# Fitting a Nanobody to a Helix and Strand of a Dabb Family Protein

A glycine lies in a helix of the target, a Dabb family protein. With no side chain, it leaves an exposed patch of backbone among charged neighbours, close to a strand. The binder is a 119-residue nanobody directed at this surface. All structures and binding outcomes here are computational predictions, and none comes from an assay.

Target sequence: MIRNITLVRARSGHDRARMQDILAQLRAMRIRGMIGLWAGSDLGLREGNWDYGIVADLDDAEAYRRYDTDAEHNRIRGELAPLVEQIARSQIEV

Starting nanobody: QVQLVESGGGLVQAGGTLKLSCAASGSSSRLLIMAWYRQAPGKQRELVASIYEDGTTQYADSVKGRFTISKDNAENTLYLRMNSLKPEDTAVYYCKAYYEEGNRIKAYWGQGTQVTVSS

The two are predicted to dock like this:
Amino acid sequence: MIRNITLVRARSGHDRARMQDILAQLRAMRIRGMIGLWAGSDLGLREGNWDYGIVADLDDAEAYRRYDTDAEHNRIRGELAPLVEQIARSQIEV
Amino acid sequence: QVQLVESGGGLVQAGGTLKLSCAASGSSSRLLIMAWYRQAPGKQRELVASIYEDGTTQYADSVKGRFTISKDNAENTLYLRMNSLKPEDTAVYYCKAYYEEGNRIKAYWGQGTQVTVSS
């Protein structure tokens, strides 16, 4: 199983309500081979944290390709793009 | 380096039609979204239309039913067909694209193409 971890640093002054709507759309996605998706605002438990986290658990590399090429997911990425300065990614085996 | 080059602008009478093109080149990075913007003299740039990966489109209210955005993925070219043009559509039209480049989301603008609609 693949755990796909995405950290987001938002642009200064980004529309926070719009971001929450986008995160809700991500949580609502249903893609074959995606076990689940969790997305939310950073809790601020340590200095230097990124602003948002997105975790998608996927069956295997083929499920990741479906996730990565999904049309709804890519539309949501397009909606996200104007709000985001940086993304960090790591994919781990679990 | 990403380059966006617009073409197809010009002078047209009210009620006329123009088709704008925006050719994108110079990147193997992931394209996230493309859009058309316009800027009339003394005004801020405004979004005219966007097209998403799944073919979904969005339009400003002022152009709905008159303008059509489309994209040719094979040629990496964005289009804007503008019908029933009005003098208030007079502006410089810009292509914009967002790319995921490494760990940054980068926006690129074209140089613009002038559209002038005479009454």

Numbering is sequential along each chain and follows no antibody scheme. Initially, the binder's CDR1 and CDR2 loops cover the helix around target Gly78, while CDR3 reaches the strand from Glu85 to Arg89. Every mutation is in the binder, and each mutant is built on and compared with the template, the best design so far.

## 1. L32I/Y52G

If L32I/Y52G is introduced, the nanobody is predicted to bind less well. In the template, Leu32 rests on target Ala81, and Tyr52 lies across target Arg75, Gly78 and Glu79. The mutant cannot be placed reliably on the target. Losing the broad aromatic ring is a plausible cause, although the two mutations are not separated.

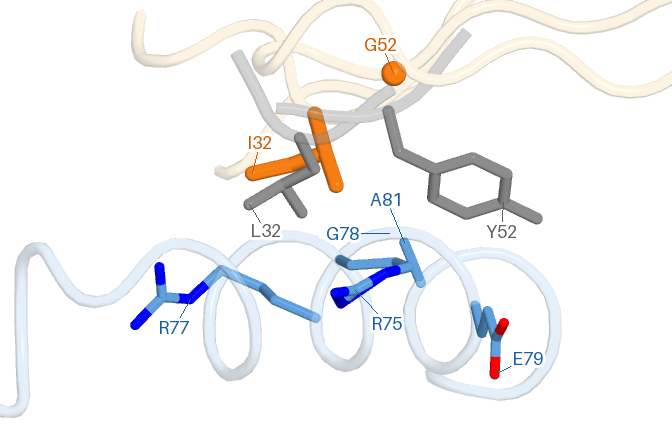
L32I/Y52G near target Arg75, Arg77, Gly78, Glu79 and Ala81, with old side chains gray, new ones orange and target residues blue. Dashes in these pictures mark polar contacts in a single prediction; the text follows the consensus of the predictions, so the two can differ.

## 2. Y52G/E100D

Predicted binding with Y52G/E100D worsens, again without a dependable pose. Besides removing the ring, this mutant shortens the CDR3 side chain that forms a salt bridge with target Arg89. Suspicion falls on Y52G, common to both mutants, but the template remains the only comparison and neither partner mutation is cleared.

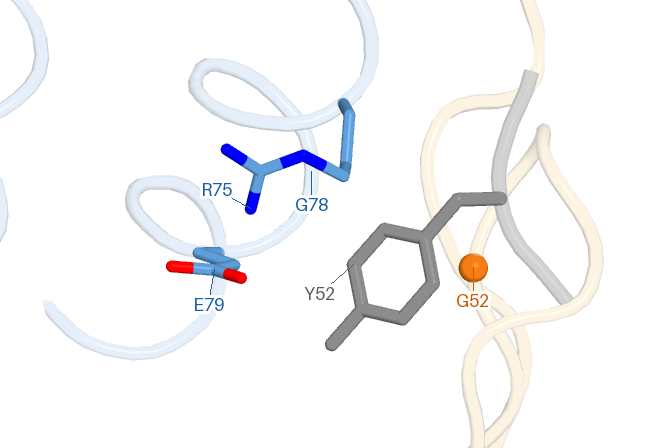
Y52G beside target Arg75, Gly78 and Glu79.

## 3. I33S/E53S

The I33S/E53S mutant is predicted to outperform the template. Like the isoleucine, Ser33 in CDR1 sits against target Gly78, but it also hydrogen-bonds to the exposed backbone. In CDR2, Glu53 lay against target Asn74, whereas Ser53 only grazes the helix. Binder Arg30 loses its hydrogen bond to Asn74. Smaller side chains may fit more easily here, and the pair is carried forward.

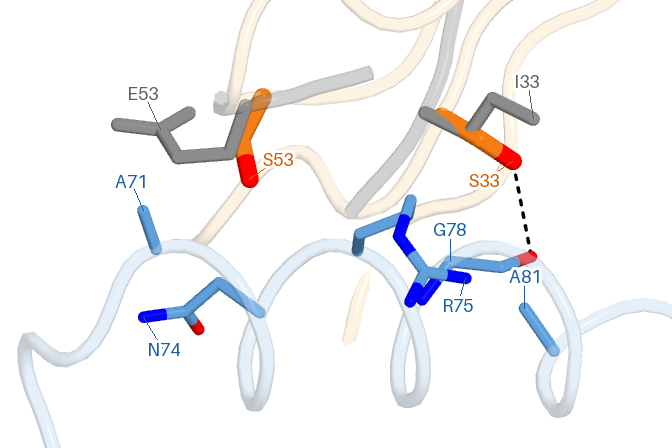
I33S/E53S with target Ala71, Asn74, Arg75, Gly78 and Ala81.

## 4. N103T

The model estimates that N103T boosts binding. This CDR3 residue keeps its backbone hydrogen bond with target Ile87, and the threonine adds a hydrogen bond to target Gln86. Its branched side chain also favors an extended backbone, which may suit pairing with a strand. Thr103 joins the template.

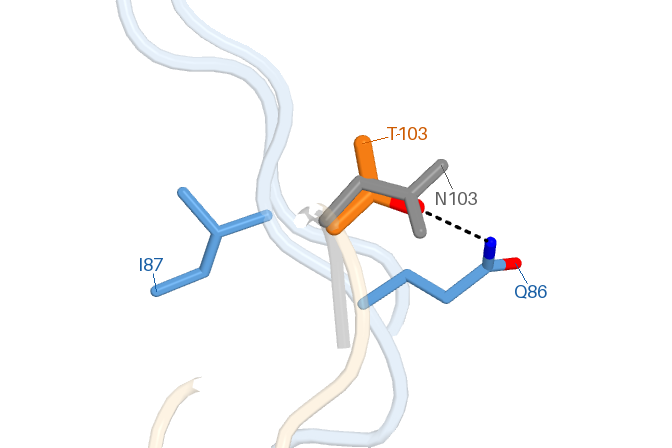
N103T beside target Gln86 and Ile87.

## 5. S33R

For S33R, binding is expected to fall. Arginine touches target Gly78 and Pro82 but gives up serine's hydrogen bond to the Gly78 backbone. Binder Ser53 gains one to the backbone of target Asn74, evidently without compensating. A long, charged side chain seems ill suited to so close an approach, and Ser33 stays.

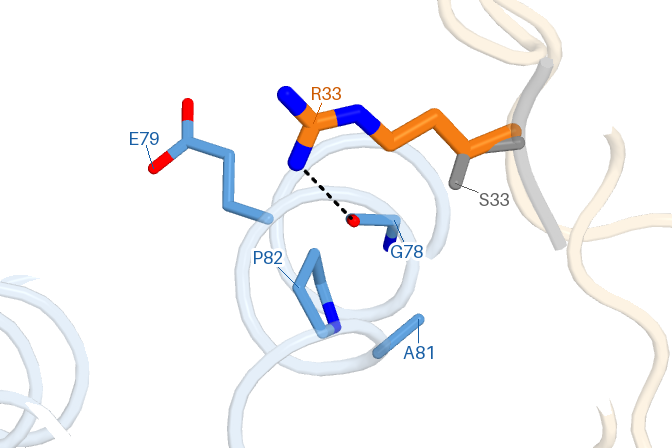
S33R with target Gly78, Glu79, Ala81 and Pro82.

## 6. S33P

The computed effect of S33P on binding is strongly unfavorable. Proline still contacts target Gly78 but cannot donate a hydrogen bond. Arginine loses that bond at less cost, so proline's constraint on the CDR1 backbone probably adds to the penalty.

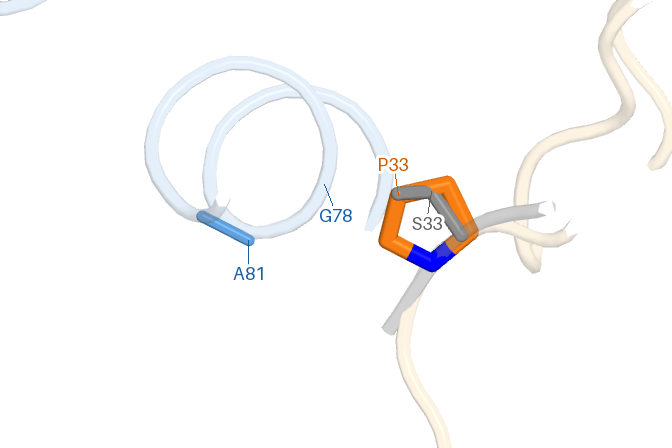
S33P beside target Gly78 and Ala81.

## 7. D54Y/R104Y

If D54Y/R104Y is made, the nanobody is expected to bind better. Two salt bridges disappear, from Asp54 to target Arg75 and from Arg104 to target Glu85. Instead, Tyr54 lies against target Thr69 and Asn74, while Tyr104 covers Glu85 and Gln86 and hydrogen-bonds to the latter.

Contacts also shift elsewhere: binder Gln58 gains a hydrogen bond to target Glu79, while Leu32 and Ser33 draw away from Ala81 and Gly78. Broad rings may be worth more than exposed ion pairs, but neither tyrosine can be credited alone. Both enter the template.

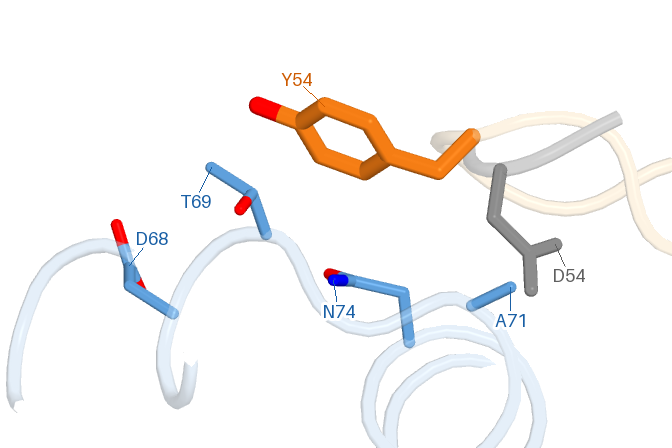
D54Y near target Asp68, Thr69, Ala71 and Asn74, with the old binder laid onto the new pose.

## 8. S53E

Modelled binding worsens with S53E. The restored glutamate trades serine's contact with target Asn74 for a salt bridge to Arg77, which binder Leu32 now touches too. These contacts do not explain the decline, though the cost of stripping water from a carboxylate might. Ser53 is retained.

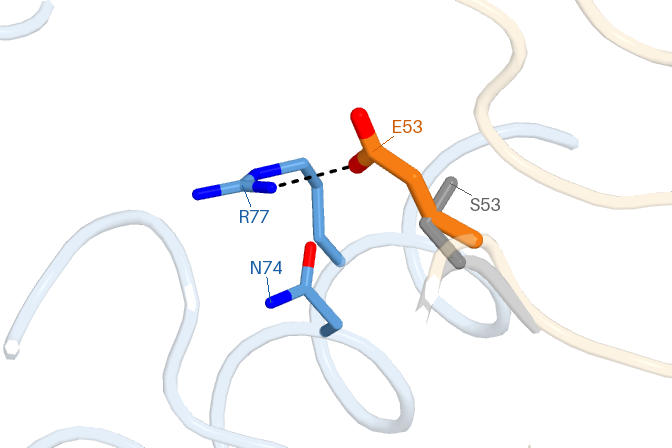
S53E with target Asn74 and Arg77.

## 9. R30K/Y52K

The R30K/Y52K mutant is predicted to perform far worse than the template, and no reliable pose emerges. Arg30 in CDR1 had formed a salt bridge with target Asp68. Lysine keeps that charge with fewer hydrogen-bonding options, while at position 52 it replaces a flat ring with a cation near target Arg75. Either mutation could contribute.

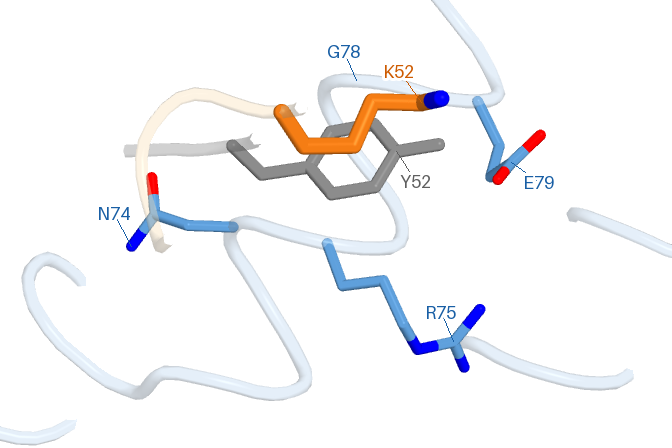
Y52K with target Asn74, Arg75, Gly78 and Glu79.

## 10. Y98F

The model estimates that Y98F leaves binding essentially unchanged. Either ring in this CDR3 position rests on target Ala81 and Pro82, so the hydroxyl appears dispensable against this nonpolar patch. The template keeps Tyr98.

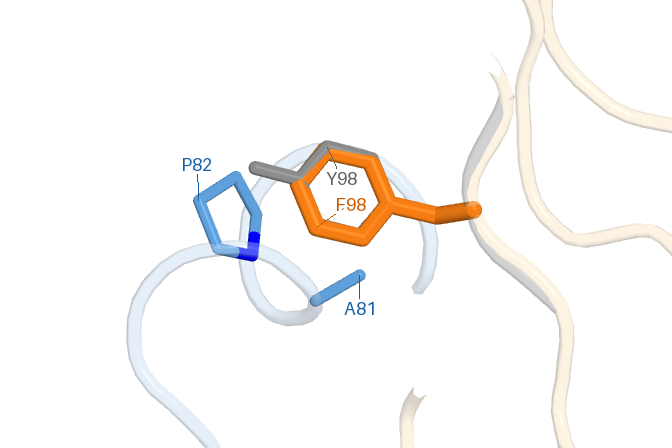
Y98F beside target Ala81 and Pro82.

## 11. Y52F/Q58L

For Y52F/Q58L, binding is expected to hold. Phe52 preserves the contacts with target Arg75, Gly78 and Glu79, while Leu58 loses glutamine's hydrogen bond and scarcely reaches Glu79. Unless the two effects cancel, the ring at position 52 matters more than its hydroxyl. Neither mutation is adopted.

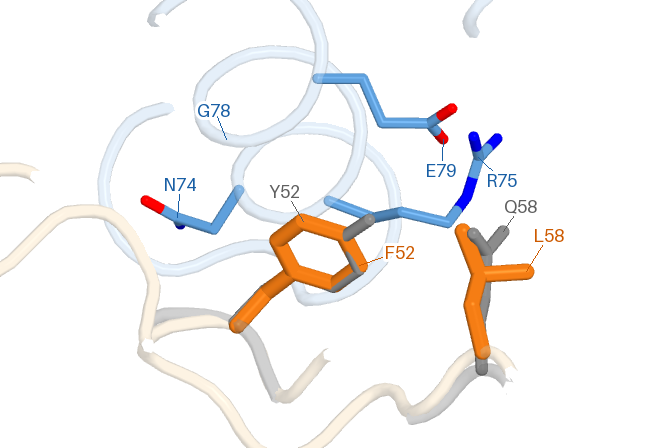
Y52F/Q58L with target Asn74, Arg75, Gly78 and Glu79.

## 12. Y54R

Y54R has an unfavorable predicted effect on binding. Arginine keeps the contacts with target Thr69 and Asn74, touches Ala71, and hydrogen-bonds to the Thr69 backbone. The contacts alone therefore give no reason for the loss. A rigid, neutral ring may simply cover this spot at less cost than a flexible cation.

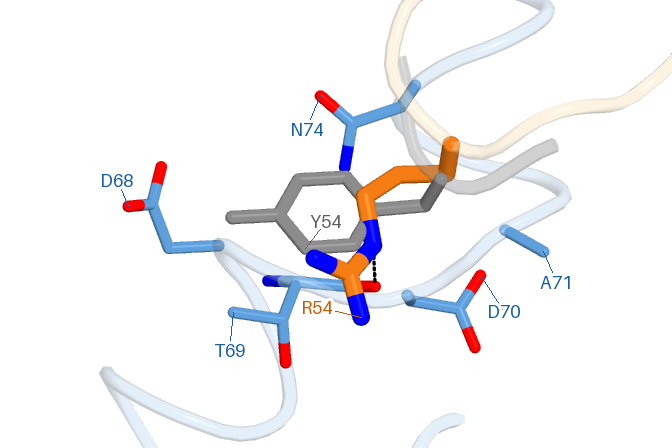
Y54R with target Asp68, Thr69, Asp70, Ala71 and Asn74.

## 13. Y52R

If Y52R is made, the nanobody is predicted to bind far less well, and its position on the target becomes uncertain. This single mutation isolates position 52. Although arginine could in principle pair with target Glu79, it brings a like charge toward Arg75 and probably cannot reproduce the ring's fit over Gly78.

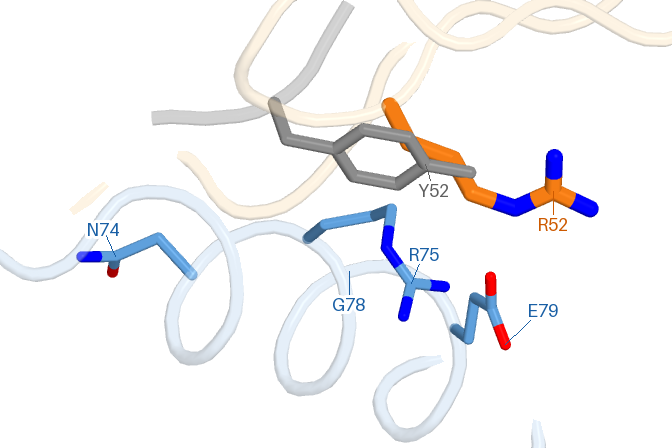
Y52R with target Asn74, Arg75, Gly78 and Glu79.

## 14. S33V/Q58K

Predicted binding improves with S33V/Q58K. Ser33 had been left only brushing target Gly78, and valine restores the contact with a compact, nonpolar side chain. Lys58 in CDR2 turns a hydrogen bond with target Glu79 into a salt bridge, and binder Tyr52 gains a hydrogen bond to the same glutamate. Both mutations pass into the template, their separate shares unknown.

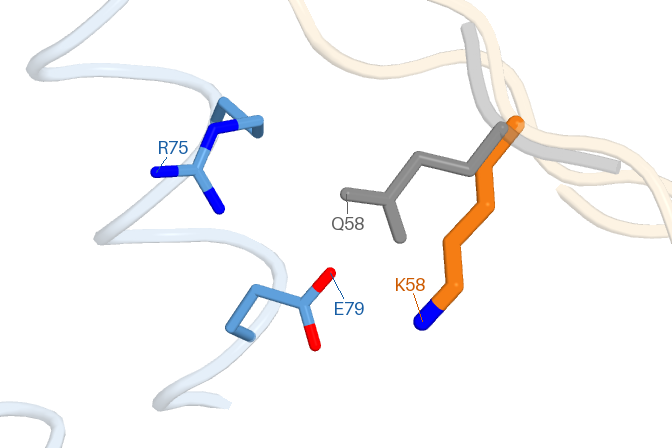
Q58K beside target Arg75 and Glu79.

## 15. Y52W

The Y52W mutant is predicted to fall far short of the template. Tryptophan still touches target Arg75 and Glu79 and hydrogen-bonds to the Arg75 backbone, but it loses both the contact with Gly78 and the hydrogen bond to Glu79. Aromatic character is apparently not enough: the larger indole seems unable to settle over the glycine.

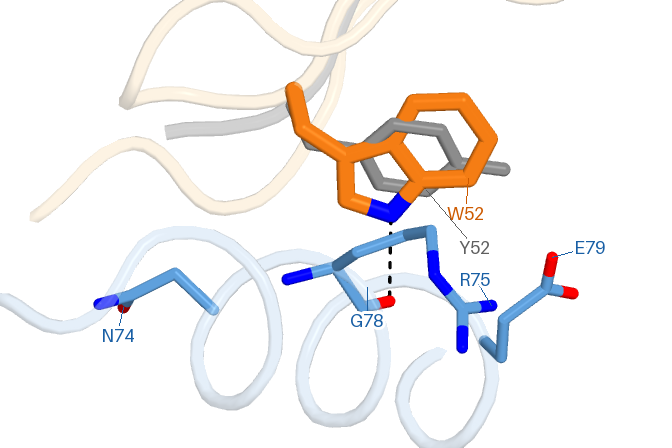
Y52W with target Asn74, Arg75, Gly78 and Glu79.

## 16. T56M

The model estimates that T56M strengthens binding. Threonine in this CDR2 position touches only target Arg75, whereas methionine also reaches Ala71 and Glu72. Its long, flexible side chain probably buries more of the helix's nonpolar surface. Met56 is carried forward.

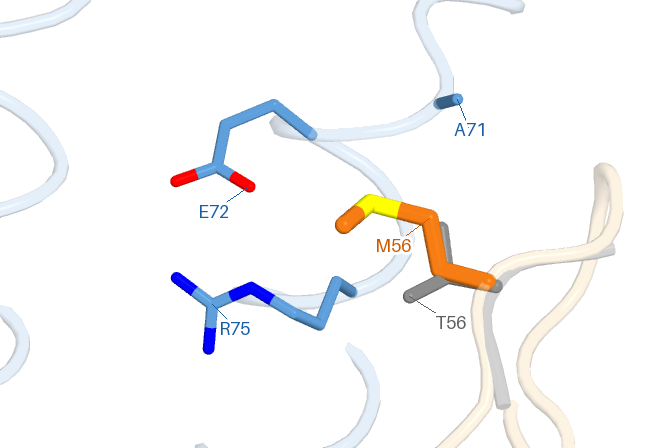
T56M with target Ala71, Glu72 and Arg75.

## 17. Y54R/E100F

For Y54R/E100F, binding is expected to fall. Arg54 touches the same target residues as the tyrosine: Thr69, Ala71 and Asn74. Phe100 abandons the salt bridge with target Arg89 and leans on Ile87. Binder Leu32 regains target Ala81, while Ser53 loses Asn74. Because Y54R is unfavorable alone in an earlier template, the decline cannot be pinned on E100F.

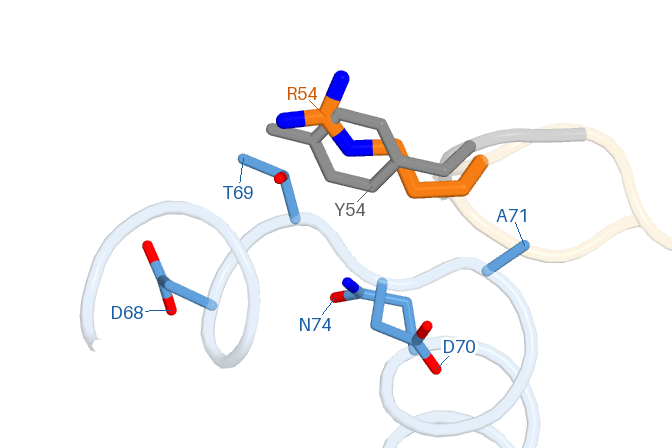
Y54R with target Asp68, Thr69, Asp70, Ala71 and Asn74.

## The resulting design

Mutant 16 is the best overall. It differs from the start by I33V/E53S/D54Y/T56M/Q58K/N103T/R104Y, has a confidently modelled interface, and is predicted to bind far better.

Final nanobody: QVQLVESGGGLVQAGGTLKLSCAASGSSSRLLVMAWYRQAPGKQRELVASIYSYGMTKYADSVKGRFTISKDNAENTLYLRMNSLKPEDTAVYYCKAYYEEGTYIKAYWGQGTQVTVSS

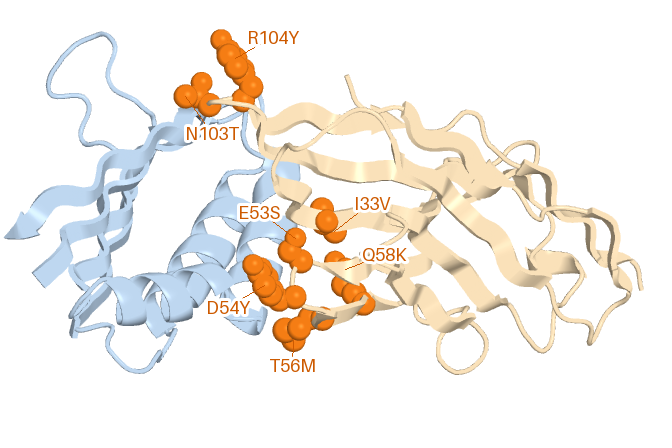
The final complex, with the target pale blue, the binder pale orange and side chains that differ from the start as orange spheres.

## What the target wants

The predictions favor a tyrosine-sized ring at binder position 52, lying over target Arg75, Gly78 and Glu79. Around it, they favor a compact residue such as valine at 33, serine at 53, tyrosine at 54 and methionine at 56. Lysine at 58 pairs with target Glu79, though it is tested only alongside Val33. Either tyrosine or phenylalanine at 98 covers target Ala81 and Pro82.

Along the strand, the favored design uses Thr103 and Tyr104 against target Gln86, with backbone hydrogen bonds from Thr103 to target Ile87 and from Ile105 to target Glu85 and Arg11. Binder Arg30 and Glu100 retain salt bridges with target Asp68 and Arg89, although neither is tested alone and Ile105 is never varied.

The predictions argue against arginine or tryptophan at 52, and probably glycine or lysine there too. They also disfavor proline or arginine at 33, glutamate at 53 and arginine at 54. On this surface, close fit appears to be a better guide to predicted binding than the mere presence of a salt bridge.